# Binding the ribosomal protein uS5 alanine N-acetyltransferase

A site that mixes aromatic side chains with exposed backbone poses a double chemical problem: a binder must cover the rings while replacing the hydrogen bonds that polar groups would otherwise make with water. Here the site belonged to [ribosomal protein uS5]-alanine N-acetyltransferase from Pseudomonadota.

Target sequence: MTFPATGIHTDRLLLLPAHPSHARALQAYLLENRDFLKPWEPSRDEAFFELTAITERLETMADKTTNGEALHLLIFSHGTIIGACNFSNIVRGAFQACHLGYALAESVQGKGLMHEALTTAIAHVFDAMQLHRIMANYRPENERSARLLARLGFEREGEARAYLKINGVWADHVLTALINPNDI

Starting minibinder, 72 residues: MLKEEFKKMAEKLEKLIADPKVRDNMSPEQLDKFAEIMKNIDNPTEKDIAILFLLLNAASIAADGYGQTGVG

Co-folded model of the target and the binder:
Amino acid sequence: MTFPATGIHTDRLLLLPAHPSHARALQAYLLENRDFLKPWEPSRDEAFFELTAITERLETMADKTTNGEALHLLIFSHGTIIGACNFSNIVRGAFQACHLGYALAESVQGKGLMHEALTTAIAHVFDAMQLHRIMANYRPENERSARLLARLGFEREGEARAYLKINGVWADHVLTALINPNDI
Amino acid sequence: MLKEEFKKMAEKLEKLIADPKVRDNMSPEQLDKFAEIMKNIDNPTEKDIAILFLLLNAASIAADGYGQTGVG
């Protein structure tokens, strides 16, 4: 089931599928939040933030969303991108699963906005796309993500030691998953 | 079934790590683990596929950041 091209509204947000037309708005978000997000993501070179590279990534994200390989959503508040949530590497067959990643702007932290966005997005993934399982991994130090995922019902399944290289250091991650409550 | 899903995921991972930028952000241990579970390509276990899925997610994050859990 395809996510509507015109997006889905929540109480305060608009969730839109990634599309290259949003490249300048995404660039602004990425540049503005570069330092804030740095502790949680792999290092990026300067080319990553260039408009051409961002446009190409959005084209790929849009293609994968159309093909059912992923669901890539941009989070808008009052016409401005304030974050993203991405359900990637959708595997059908025996697993019916994907991985979840997300980020939110520094200026809007602590207001329940990512919980609001993910509640709506997860409902679409489970109800419209009929996936069984969503996995999300976070650094143990990321207490905000730990609490957010727990509030959404994600449960710990393990640990991946030295999972990602972040700021030159191999970082452990906690492994969590959420099971579709309507797919027992 | 498990074999077909394993092969599809392995092909995706192989394509990602063909890029040196992605491969350089994967540890030697992760690459060794990929090689090890590929020995079971004709009869993969559910554990082999779970490991492959985790490795695929790590490679995807290294490439574009899609599966990264930032600050929410």

All structures and shifts in binding were predicted by computation, not measured. Each design was made from the best one so far, called the incumbent.

## The binder's tail and outlying contacts

Design 1 made Q68N+T69A+G72Q in the binder's C-terminal tail. Q68 had touched target W40, E41 and Y102, T69 had rested on target Y102 and N137, and G72 had made only glancing contacts. Predicted binding stayed about level, and the starting design remained the incumbent. N68 kept a hydrogen bond to the target's W40 backbone, A69 met target Y138, and Q72 reached target M114 and L148. Binder V71 lost contacts, so gains and losses may have cancelled.

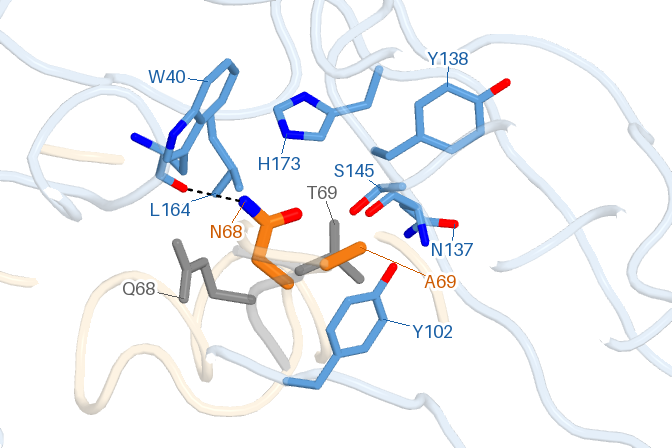
T69A and Q68N near target W40, Y102 and Y138, with old side chains gray, new ones orange and target residues blue. Only one of the repeated predictions is pictured each time, with dashes for its possible hydrogen bonds; the text goes by what most predictions agree on, which may be fewer bonds.

Design 2 tried E5Q+S27I+Q68S. Away from the tail, E5 in helix 1 had lain against target G93 and F95, and loop residue S27 against target W170. This variant was predicted to bind far worse than the incumbent. Q5 left target F95, I27 stayed on target W170, and S68 kept only its backbone bond to target Y102. Serine was perhaps too short to replace glutamine, although no change was isolated.

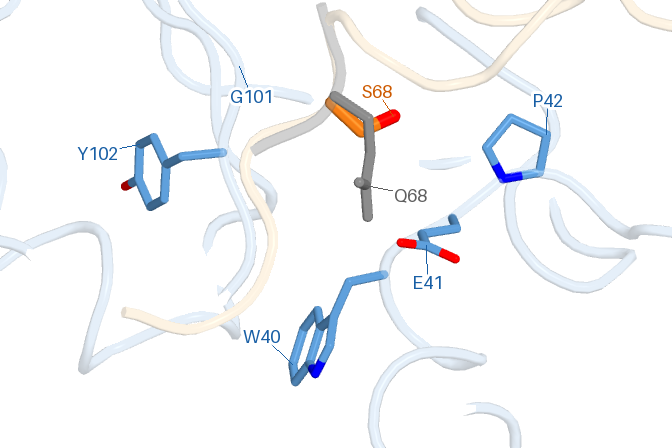
Q68S beside target W40, E41 and Y102.

Design 3 combined K12R+G70D. K12 in helix 1 had grazed target N89, while the backbone of G70 had hydrogen-bonded to target Y102, N142 and S145. The prediction flagged an affinity loss. R12 bonded to the target's I90 backbone, but D70 lay against target W40 without glycine's bonds, and binder V71 lost its backbone pairing with target L104. The tail probably had no room for a side chain at position 70.

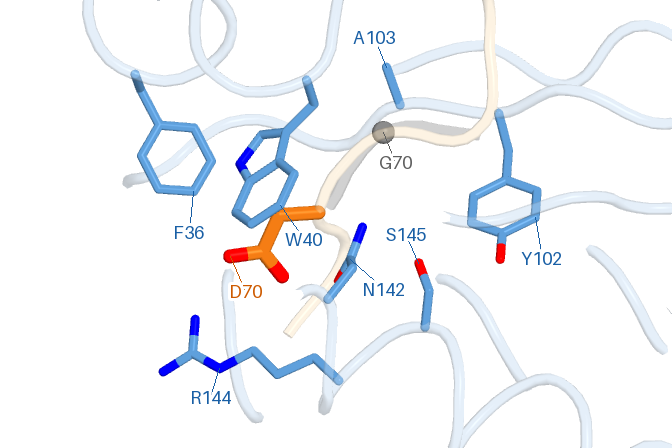
G70D among target W40, Y102, N142 and S145.

Design 4 introduced K21R+S27M+A63H. K21 in helix 2 had formed a salt bridge with target D45, S27 had touched target W170, and A63 in helix 4 had brushed target R44. The computed outcome was negative for binding. M27 still met target W170, H63 found no lasting partner, and R21 lost the salt bridge, a plausible source of the cost.

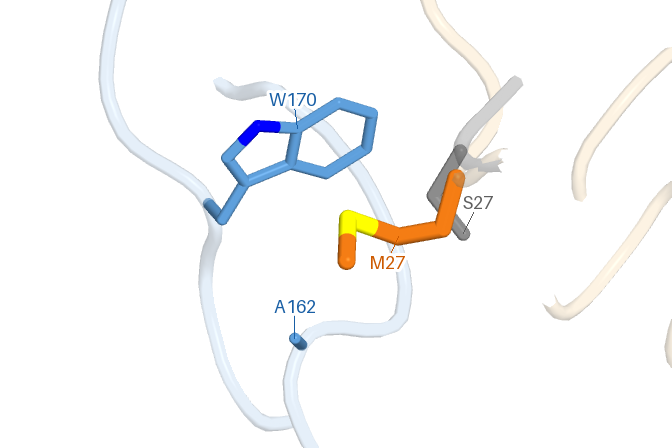
S27M beside target A162 and W170.

## Helix 4 and its surroundings

Design 5 made K21R+N57T+G70D, revisiting the salt bridge and the tail glycine. N57, in helix 4, had leaned on target H99 and hydrogen-bonded to target Y163. Predicted binding moved sharply downward. R21 had no stable contact, T57 kept only target H99, and D70 again lacked glycine's backbone bonds. That repeated disruption cast suspicion on G70D without isolating it.

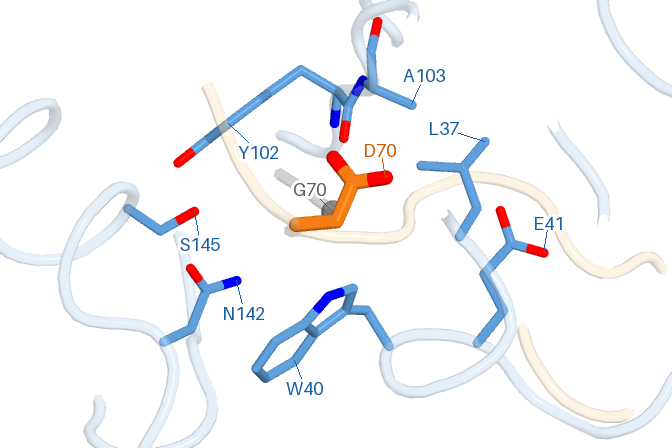
G70D near target L37, W40 and Y102.

Design 6 paired E5D+N57H, altering the residues that had met target G93 and F95, and target H99 and Y163, respectively. The variant was modelled as a much worse binder than the incumbent. The shorter D5 scarcely reached the target. H57 kept both partners, but binder A58 lost its backbone bond to target Y163, suggesting that the ring disturbed the local fit.

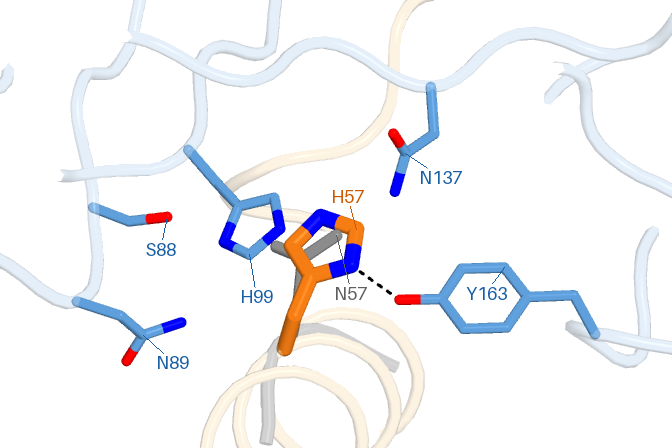
N57H with target H99 and Y163.

Design 7 tried I61K+Q68M. Binder I61 had covered target P42 and L164, and Q68 had bonded to the backbone of target W40 and Y102. A loss of affinity was predicted. K61 preserved the packing and added a backbone bond to target R44, whereas M68 traded its partners for target N137. Methionine cannot donate an amide's hydrogen bond, which may have mattered, as may a charge beside nonpolar residues.

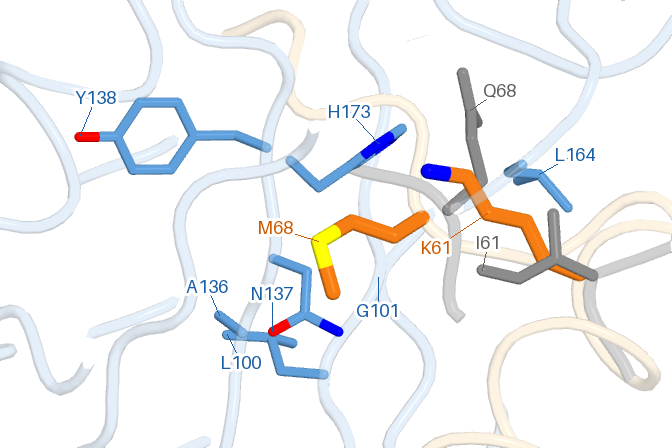
Q68M and I61K with target N137, L164 and H173.

Design 8 combined K12I+N57G, replacing a lysine at the edge of target N89 and the asparagine against target H99 and Y163. The computed result was strongly negative for binding. Both new residues merely skimmed the target, and despite some new contacts elsewhere, binder Q68 lost its hydrogen bonds. Glycine probably left a gap and loosened the helix leading into the tail.

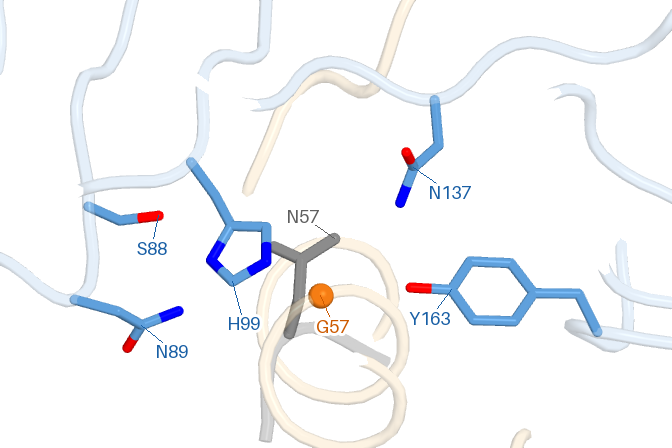
N57G near target N89, H99 and Y163.

## The chain ends and the helix-to-tail junction

Design 9 made M1S+E5T+T69A, still on the starting sequence. Binder M1 had lacked a steady partner, E5 had touched target G93 and F95, and T69 had met target Y102 and N137. Predicted binding moved upward, and this design became the incumbent. S1 grazed target A94, T5 hydrogen-bonded to that residue's backbone, and A69 sat against target Y102 and Y138. A methyl group plausibly suited those rings, but T69A had also appeared in the neutral first design, so the credit remained shared.

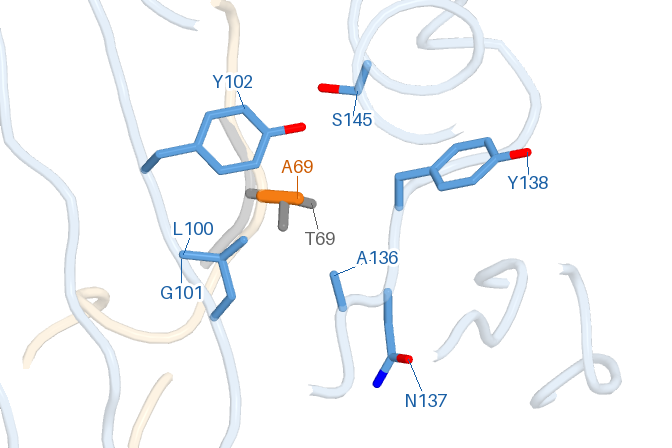
T69A among target Y102, N137 and Y138.

Design 10 introduced N57T+Y66F. In the new incumbent, N57 had hydrogen-bonded to target H99 and Y163, while tail residue Y66 had bonded to target R57 and covered target M61, H72 and N86. The variant was predicted to bind about as well as the incumbent and was not kept. Those side-chain bonds vanished, but T57 still touched target H99, F66 still covered target M61 and N86, and new backbone bonds appeared. The lost bonds thus seemed dispensable or replaceable.

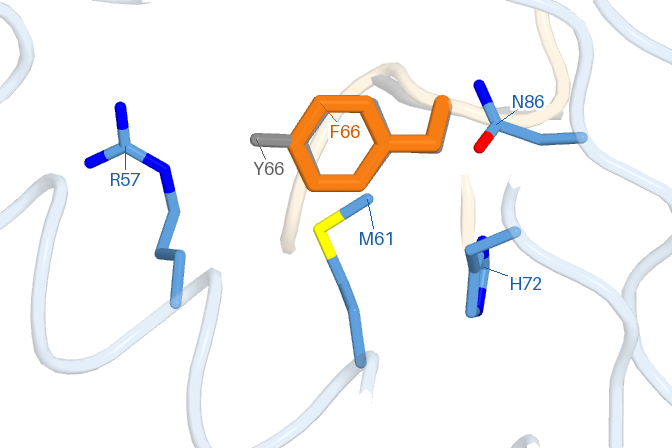
Y66F with target R57, M61, H72 and N86.

Design 11 tried N25L+I61L+Y66M. N25 in helix 2 had brushed target K165 and W170, I61 had spanned target P42 and L164, and Y66 had laid its ring on target M61. The prediction flagged a large affinity loss. L25 gained packing on target K165, but L61 left target P42, M66 kept only target M61 and N86, and binder T5 and N57 each lost a bond. Since phenylalanine had been tolerated at 66, losing the ring may have hurt, as may the altered branching at 61.

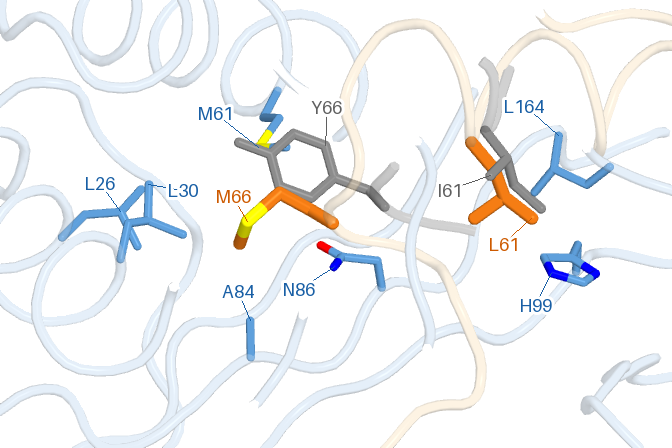
Y66M and I61L with target M61, N86 and L164.

Design 12 combined I49L+I61V+G72Q. In helix 4, I49 had rested on target F95 and I61 on target P42 and L164, while the terminal G72 had hardly engaged. The computed outcome was positive for binding, and all three changes were carried forward. L49 drew back from target F95, and V61 kept both partners. Q72 nestled against target Y102, L104, M114 and L148 and bonded to target Q109, G110 and R144. Filling that space seemed the likeliest benefit, although the first design had included G72Q without a net gain.

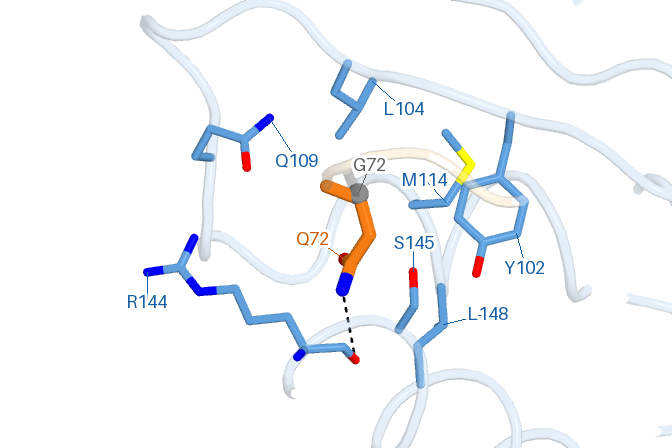
G72Q among target Y102, L104, M114, R144 and L148.

## Around target W170, Y163 and N89

Design 13 made S27T+D64T. S27 had touched target W170, and D64, at the end of helix 4, had grazed target R44. Predicted binding rose, giving a new incumbent. T27 stayed on target W170, and T64 only brushed target F48 and R57. These contacts did not explain the gain, although the tail added some, including a backbone bond from binder G65 to target R44.

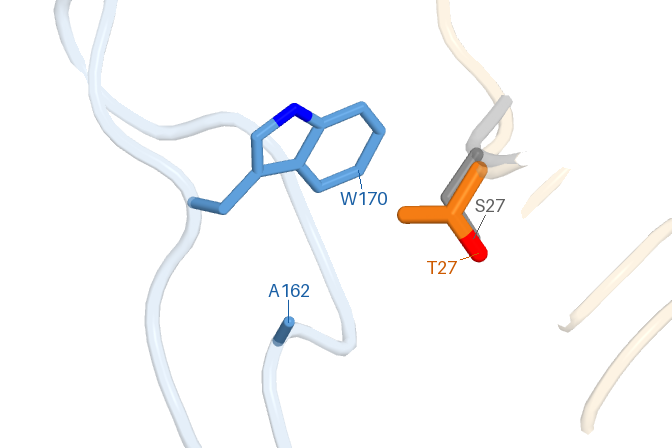
S27T beside target A162 and W170.

Design 14 paired Q30V+L56S. Q30 in helix 3 had hydrogen-bonded to the target's Y163 backbone, and L56 in helix 4 had pressed against target N89. The variant was expected to bind far more weakly than the incumbent. V30 made no lasting contact, S56 hardly reached target N89, and binder S60 lost its bond to that residue. Valine lacks a side-chain donor and serine lacks leucine's bulk, so either change could have been responsible.

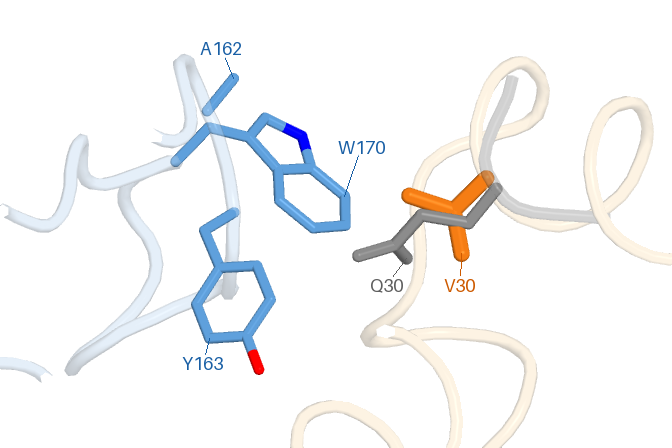
Q30V near target A162, Y163 and W170.

Design 15 introduced F53H+S60T+Q68Y. F53 in helix 4 had covered a broad patch including target V91, F95, H99 and M135. S60 had bonded to target N89, and Q68 had lain against target E41 and P42. The prediction showed little effect on affinity, and the incumbent stayed. H53 kept most of the packing and bonded to target N89 and H99, T60 preserved serine's bond, and Y68 bonded to target E41 and R44. The added bonds perhaps only repaid the cost of stripping water from polar groups.

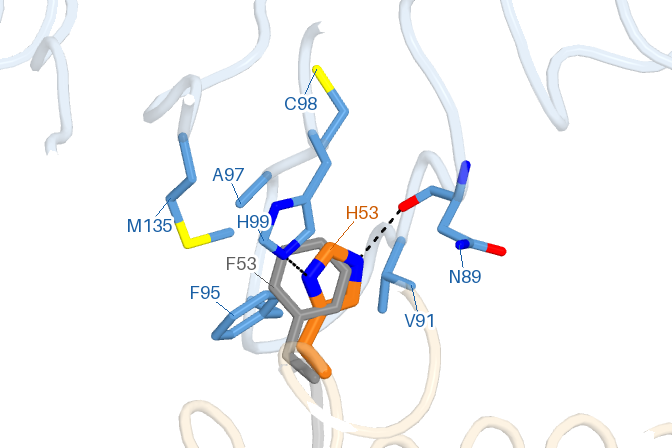
F53H against target N89, V91, F95, H99 and M135.

## The interface as a whole

Design 13 was the best overall, carrying M1S+E5T+S27T+I49L+I61V+D64T+T69A+G72Q. It was predicted to bind far better than the start, with a confidently modelled interface.

Final sequence: SLKETFKKMAEKLEKLIADPKVRDNMTPEQLDKFAEIMKNIDNPTEKDLAILFLLLNAASVAATGYGQAGVQ

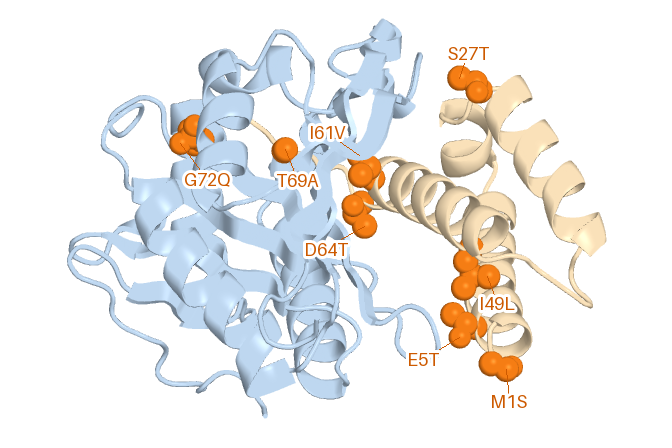
The final complex, with the target pale blue, the binder pale orange and side chains that differ from the start as orange spheres.

The predictions favored a binder anchored by helix 4 and its tail. Along the helix, that meant a ring at 53, leucines at 54 and 56, a compact polar residue at 57, a hydroxyl at 60 and a beta-branched hydrophobe at 61. In the tail, it meant an aromatic at 66, a hydrogen-bonding side chain longer than serine at 68, alanine at 69 and glutamine at 72, with G70 and V71 pairing with the target's backbone. Binder T5, T27 and Q30 supported the edges.

The predictions disfavored designs with aspartate at binder position 70, glycine or histidine at 57, methionine at 66 or 68, large hydrophobes at 27, or the joint loss of Q30 and L56. Because changes always came in groups, each of these preferences remained an inference.